# A nanobody against ribonuclease P protein component 2

The surface covered by this nanobody lay on ribonuclease P protein component 2, from an unclassified member of the Thermoplasmata. It combined helix and loop, with a nonpolar proline and leucine set among acidic and basic side chains.

Target sequence: MLVIIKEGRRRRYIGFEVKPLKDVCFTKKQIIEEIQKKCPLIFEKDCKEADIYLIKYNDEKGIVRCKHTDKETTIKLLKSINKISNKKVTIETLGTSGTIKSLVRKHIKK

Starting nanobody: QVQLVESGGGLVQAEGSLRLSCLVSGDISTEYLIGWYRQAPGKQREFVARIIGESNIKYADSVRGRFTISKDNSKKTLYLQMGSLQPEDTAVYYCRLLYRRSYWGQGTQVTVSS

Here is the predicted structure of the unmutated complex.
Amino acid sequence: MLVIIKEGRRRRYIGFEVKPLKDVCFTKKQIIEEIQKKCPLIFEKDCKEADIYLIKYNDEKGIVRCKHTDKETTIKLLKSINKISNKKVTIETLGTSGTIKSLVRKHIKK
Amino acid sequence: QVQLVESGGGLVQAEGSLRLSCLVSGDISTEYLIGWYRQAPGKQREFVARIIGESNIKYADSVRGRFTISKDNSKKTLYLQMGSLQPEDTAVYYCRLLYRRSYWGQGTQVTVSS
């Protein structure tokens, strides 16, 4: 199991939804910042080193890209986020896919 | 924004000891990963030891049992006590804080002569 073989180039996309306690909206930058705080704790790497990227965020839904081998760990990362800009939230995953198009069709544009 | 300043490096004979310090500027929560890395000439930077929170400590296998990492939150200082030093421990030692992104110090040279 060598990290530099083809498996390191495969990606997974995870759809998620942010459910704030109040009716409050967050910017993509705010979501990025919270994910960035978690990468060190979950991966012992910053998000760039761990290949974790927020692809989209609008309408309280988003897509994170990760290595396919990190799918479950990335879901753990997302679920560990319980506040954004000091406002309490719950994050739920909506589904995963090997392509953005399939994920968006099934879970984001609904 | 965040600055890290290492100190305590120097020249020491084999089997000797050194204590490195890393002073962290700014207000940083204890949720961070903070640790030590090192880079020998011609080699890639490698992990040495790190703390997450107050007691979640990890060491590289090459230093386990010889090095001790600790921190003093009131002094905003990370320490590395290095014992039983060998020439292979010769490197520039870097302090690293992982909070959203990586912050690195400029490093302190440790040279172990035989």

All structures and binding outcomes described here were computed, and none was measured. Residues are numbered sequentially along each chain, not by an antibody scheme.

At the start, L33 in the binder's CDR1 and R50 in CDR2 both met target E44. In CDR3, R96 and R100 formed salt bridges with target E49 and E33 respectively, L98 lay against target P40, K45 and D46, Y99 touched target K37, and S102 hydrogen-bonded to target D46. Each candidate carried binder mutations made on the best design so far and was compared with that design.

1. The first candidate carried E31R, reversing the charge of a CDR1 glutamate that grazed target L41. The model predicted that this mutant should bind less avidly than the starting design, which was retained. No reliable bound arrangement emerged, so contacts could not explain the decline.

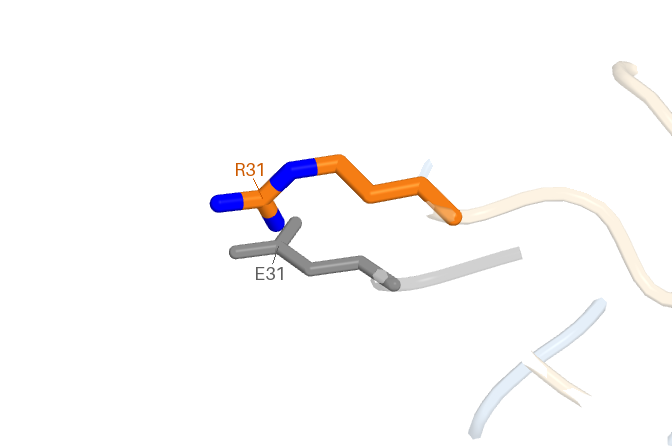
E31R is shown with no target residue near enough to draw; in the close-ups, old side chains are gray, new ones orange and target residues blue. Only one of the repeated predictions is pictured each time, with dashes for its possible hydrogen bonds; some don't hold up in repeat predictions, and the text doesn't count them.

2. L33V shortened the CDR1 leucine that rested against target E44. The mutation was expected to raise affinity, and it was carried forward. V33 now lay on target P40 and binder E31 settled against target L41, although binder R100 left target Q36. The nonpolar proline ring probably suited an aliphatic side chain better than the glutamate had.

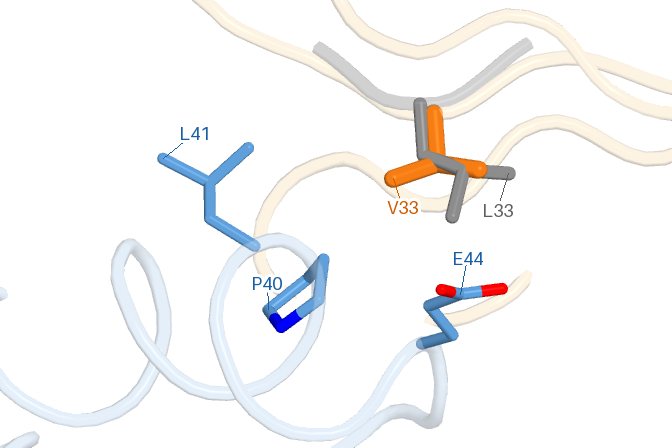
L33V is shown with target P40, L41 and E44.

3. R100Q and S102R were combined in CDR3, where R100 paired with target E33 and touched K37, and S102 made a backbone hydrogen bond to target D46. In the model, the pair likely made a looser binder, and it was dropped. Q100 lay against target Q36 and K37, while binder R102 and K58 gained salt bridges to target E49 and E44 respectively. Lost packing, of binder E31 on target L41 and binder L98 on target D46, may have outweighed those gains.

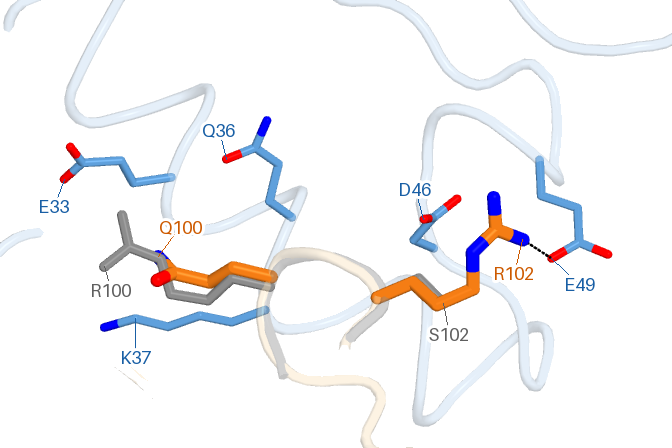
R100Q and S102R appear with target E33, Q36, K37, D46 and E49.

4. T30N changed a CDR1 threonine that had no lasting contact with the target. The complex was predicted to form about as readily as before, and T30 stayed. The asparagine likewise found no steady partner, which probably accounted for the neutral result.

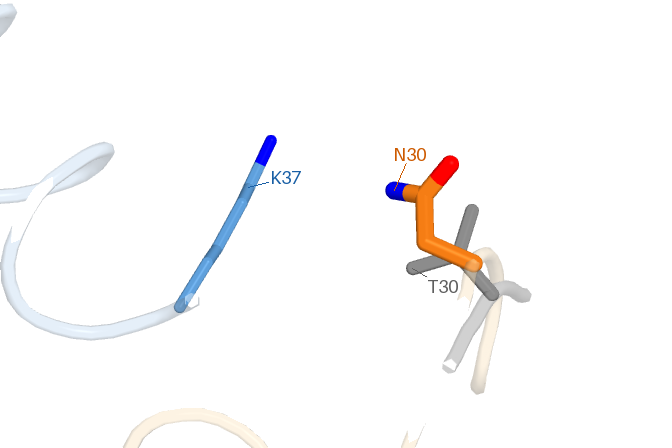
T30N is shown with target K37.

5. K58Q and S102G replaced a CDR2 lysine that brushed target E44 and the serine that made a backbone hydrogen bond to target D46. The computed verdict was greatly reduced binding, and neither was kept. The binder could not be placed with confidence. Glycine may have made CDR3 too flexible, but its effect could not be separated from the loss of the lysine.

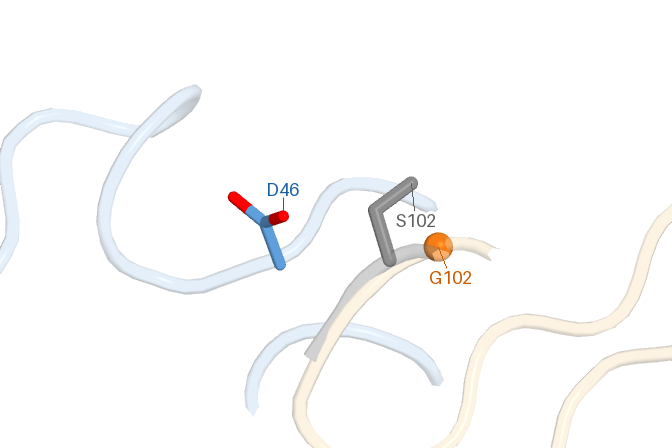
S102G appears beside target D46.

6. R100N removed the arginine that lay along target E33 and K37 and formed a salt bridge with E33. The variant roughly kept its predicted affinity and was not adopted. N100 merely skimmed target Q36, suggesting that the arginine had offered little net benefit, perhaps because repulsion from K37 offset attraction to E33.

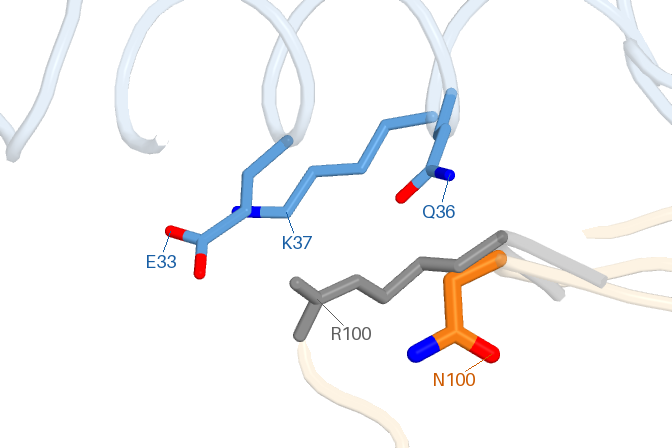
R100N is shown with target E33, Q36 and K37.

7. L98E and R100S altered the CDR3 leucine seated against target P40, E44, K45 and D46, and the arginine beside target E33 and K37. By prediction, this mutant should bind far less avidly than the best design so far, and it was set aside. It had no dependable placement. A carboxylate near the acidic loop was a plausible cause, although this candidate did not isolate it.

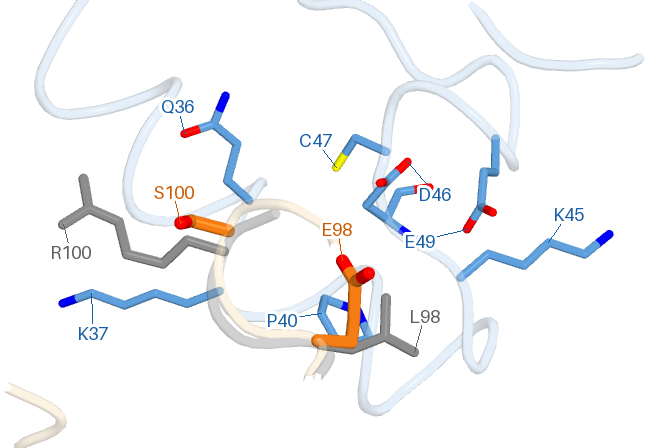
L98E and R100S, laid onto the earlier design's pose, appear with target Q36, K37, P40, K45, D46, C47 and E49.

8. L98F put an aromatic ring in place of the same leucine, next to target P40 and the loop from E44 to D46. It was expected to lower affinity sharply, and leucine remained. The bound geometry was uncertain, but the larger, rigid ring may not have fitted the space.

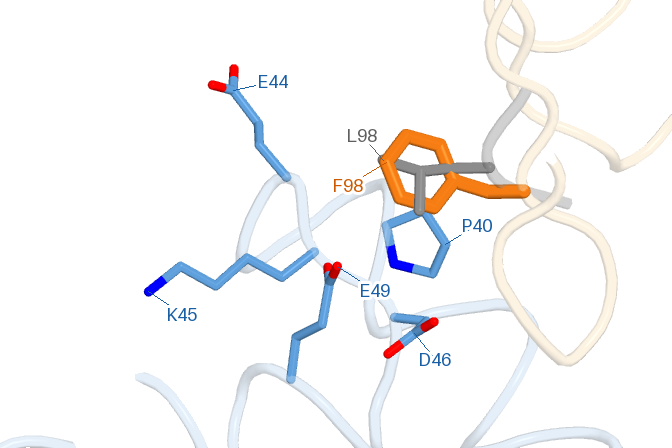
L98F is shown with target P40, E44, K45, D46 and E49.

9. L98E was next made alone, charging the position that touched target P40, E44, K45 and D46. It likely made a far looser binder, according to the model, and was discarded. No convincing complex emerged even with binder R100 intact, so the glutamate sufficed for a large loss. It probably sacrificed nonpolar packing while repelling target E44 and D46.

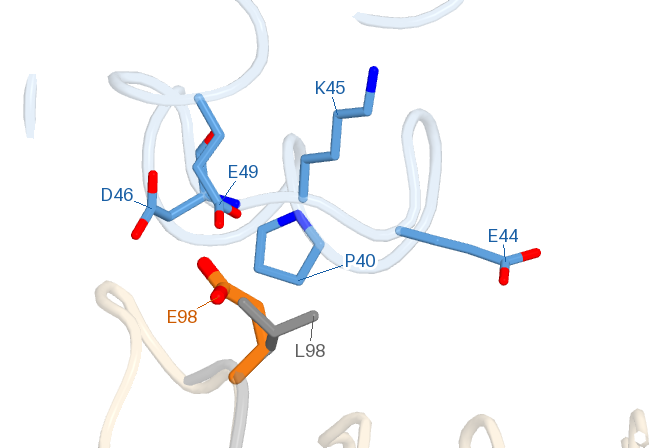
L98E, superimposed on the earlier design's pose, appears with target P40, E44, K45, D46 and E49.

10. V33A trimmed the valine on target P40, and R50D reversed the charge of the arginine paired with target E44. Upon these mutations the modelled complex formed far less readily, and both were abandoned. The binder's position was unresolved. Poorer cover of the proline, repulsion from E44, or both could have been responsible.

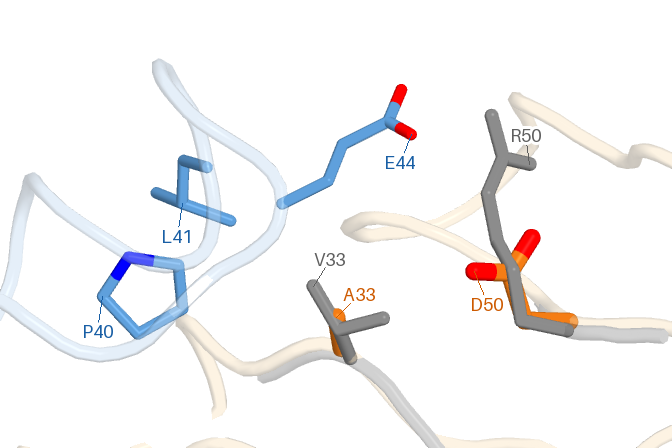
V33A and R50D are shown with target P40, L41 and E44.

11. S29D changed a CDR1 serine with no steady partner, while R50H replaced the arginine bridged to target E44. The predicted verdict was improved binding, and both joined L33V in the best design so far. H50 lay against E44 and hydrogen-bonded to it, binder K58 took over the salt bridge, and binder I52 met target L41. D29 made no lasting contact, and binder R100 lost its bridge to target E33. The compact histidine may have let CDR2 sit closer, though neither mutation was tested alone.

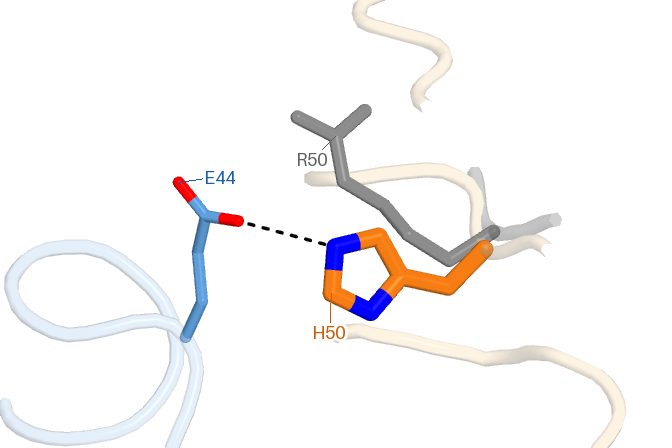
R50H appears beside target E44.

12. L98I and Y99H changed the leucine on target P40, K45 and D46 and its neighbouring tyrosine, which now only brushed P40. The variant lost predicted affinity and was not kept. I98 retained the leucine's partners, and H99 lightly touched target Q36, K37 and P40. These contacts did not explain the loss or assign it to either mutation.

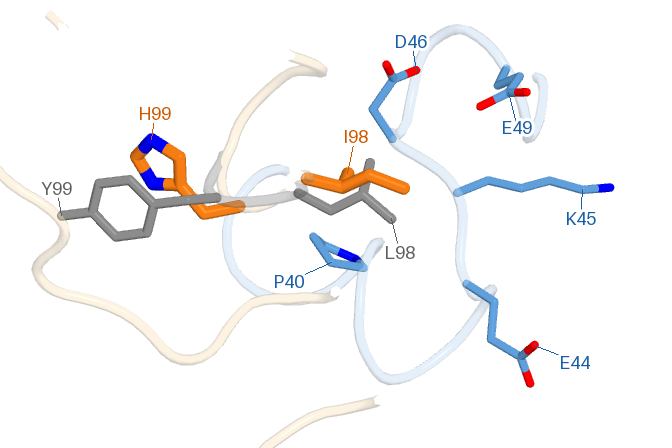
L98I and Y99H are shown with target P40, E44, K45, D46 and E49.

13. V33M lengthened the side chain on target P40, and L98I moved the branch point of the one on P40, K45 and D46. The calculation indicated that this mutant should bind less avidly, so it too was dropped. I98 again kept the same partners, but M33 shifted to target E44 and binder H50 lost its hydrogen bond there, while binder D29 gained a salt bridge to target K37. Methionine may have crowded E44, or isoleucine may have fitted less well.

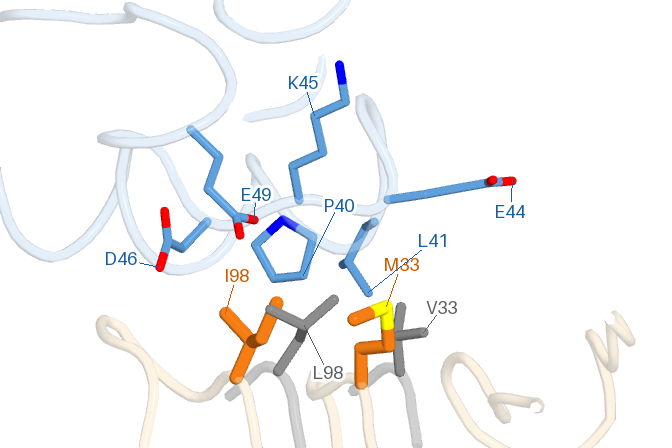
V33M and L98I appear with target P40, L41, E44, K45, D46 and E49.

14. I52V shortened the CDR2 isoleucine lying on target L41 and E44, and L98E replaced the leucine on target P40, K45 and D46. Together they were expected to lower affinity greatly, and neither was retained. No trustworthy arrangement was found. The earlier result for L98E alone made it the likely cause and left the effect of I52V unknown.

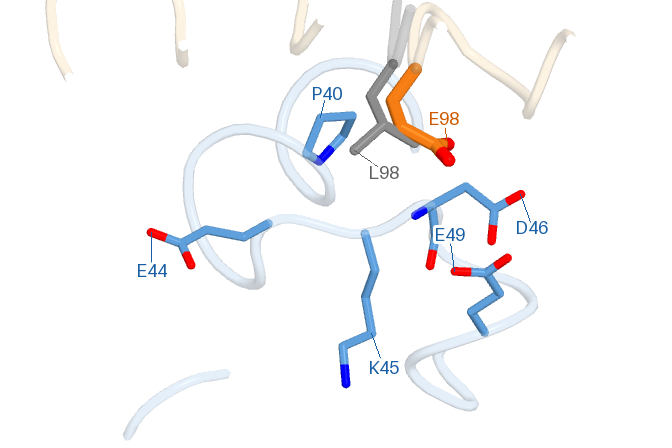
L98E is shown with target P40, E44, K45, D46 and E49.

15. R100F replaced an arginine that, having lost its salt bridge, now rested against the like-charged target K37. In the model this likely made a tighter binder, and the candidate became the best design so far. F100 spread across target E33, Q36 and K37, and binder D29 formed a salt bridge with K37. The ring probably relieved repulsion while covering the aliphatic stems of these helical side chains, something the small asparagine tried earlier had not done.

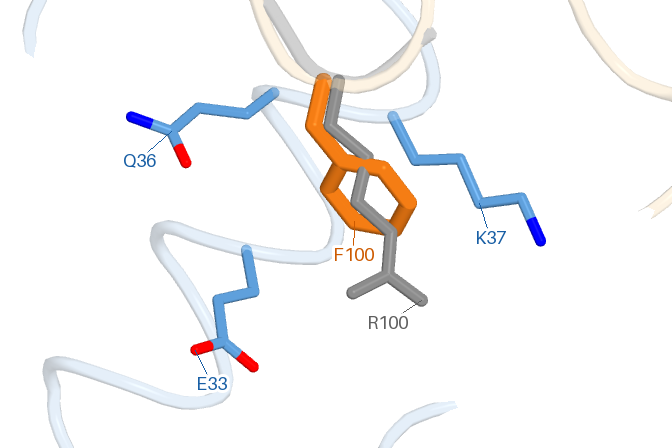
R100F appears with target E33, Q36 and K37.

16. L98F was tried again on this new background, where the leucine still touched target P40, K45 and D46. The complex was predicted to form far less readily, and L98 stayed. Once more the binder had no well-defined position, suggesting that the changes elsewhere had made no room for a ring.

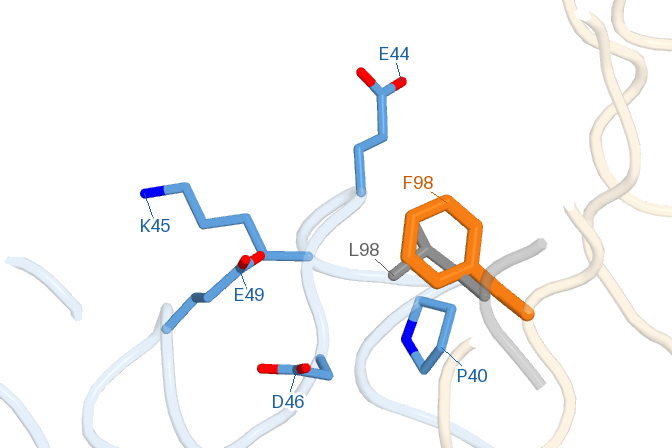
L98F appears among target P40, E44, K45, D46 and E49.

17. Y99N put a small amide in place of the tyrosine that grazed target K37 and P40. The computed verdict was much reduced binding, and tyrosine was retained. N99 lightly touched target P40 and D46, and binder L98 gained contact with target E44. However, the binder lost the D29 salt bridge to target K37, the F100 contact with target E33 and the S102 hydrogen bond to target D46. The tyrosine may therefore have supported the shape of the binding loops.

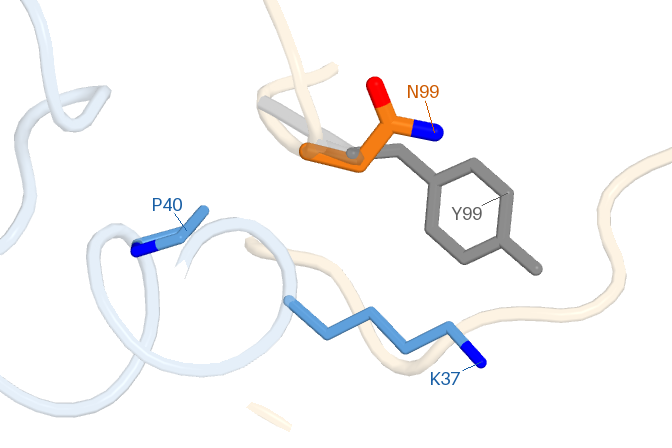
Y99N is shown with target K37 and P40.

18. L98Y substituted a phenolic ring for the leucine against target P40, K45 and D46. The variant lost much of its predicted affinity and was rejected. It could not be reliably positioned, and as with phenylalanine, excess bulk was the probable reason.

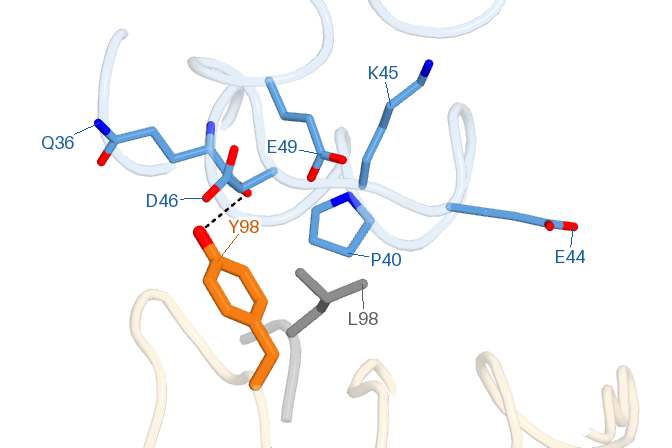
L98Y appears with target Q36, P40, E44, K45, D46 and E49.

The best design overall was candidate 15, carrying S29D, L33V, R50H and R100F. It was predicted to bind far better than the starting nanobody, and its interface was modelled with confidence.

Final sequence: QVQLVESGGGLVQAEGSLRLSCLVSGDIDTEYVIGWYRQAPGKQREFVAHIIGESNIKYADSVRGRFTISKDNSKKTLYLQMGSLQPEDTAVYYCRLLYFRSYWGQGTQVTVSS

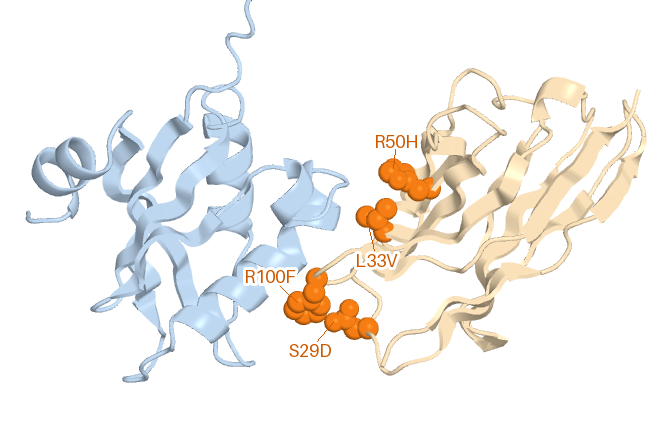
The whole final complex is shown with the target pale blue, the binder pale orange and the side chains that differ from the start as orange spheres.

For this target, the predictions favored moderately sized aliphatic side chains over P40 and L41: valine at binder position 33, with I52 alongside, and above all leucine at 98, which also reached target K45 and D46. They favored phenylalanine over arginine at binder position 100, against target E33, Q36 and K37, and tyrosine over asparagine at 99 despite its light contact. Polar partners completed the preferred interface, with binder H50 and K58 at target E44, binder D29 at target K37, binder R96 at target E49 and binder S102 at target D46.

The predictions argued against glutamate or an aromatic ring at binder position 98 and against arginine at 31. Isoleucine at 98, alanine or methionine at 33, aspartate at 50 and replacements of K58 or S102 fared poorly too, but were tried only in combinations. Overall, the predictions favored close fit and the avoidance of like charges, and added salt bridges did not reliably make up for disturbed packing.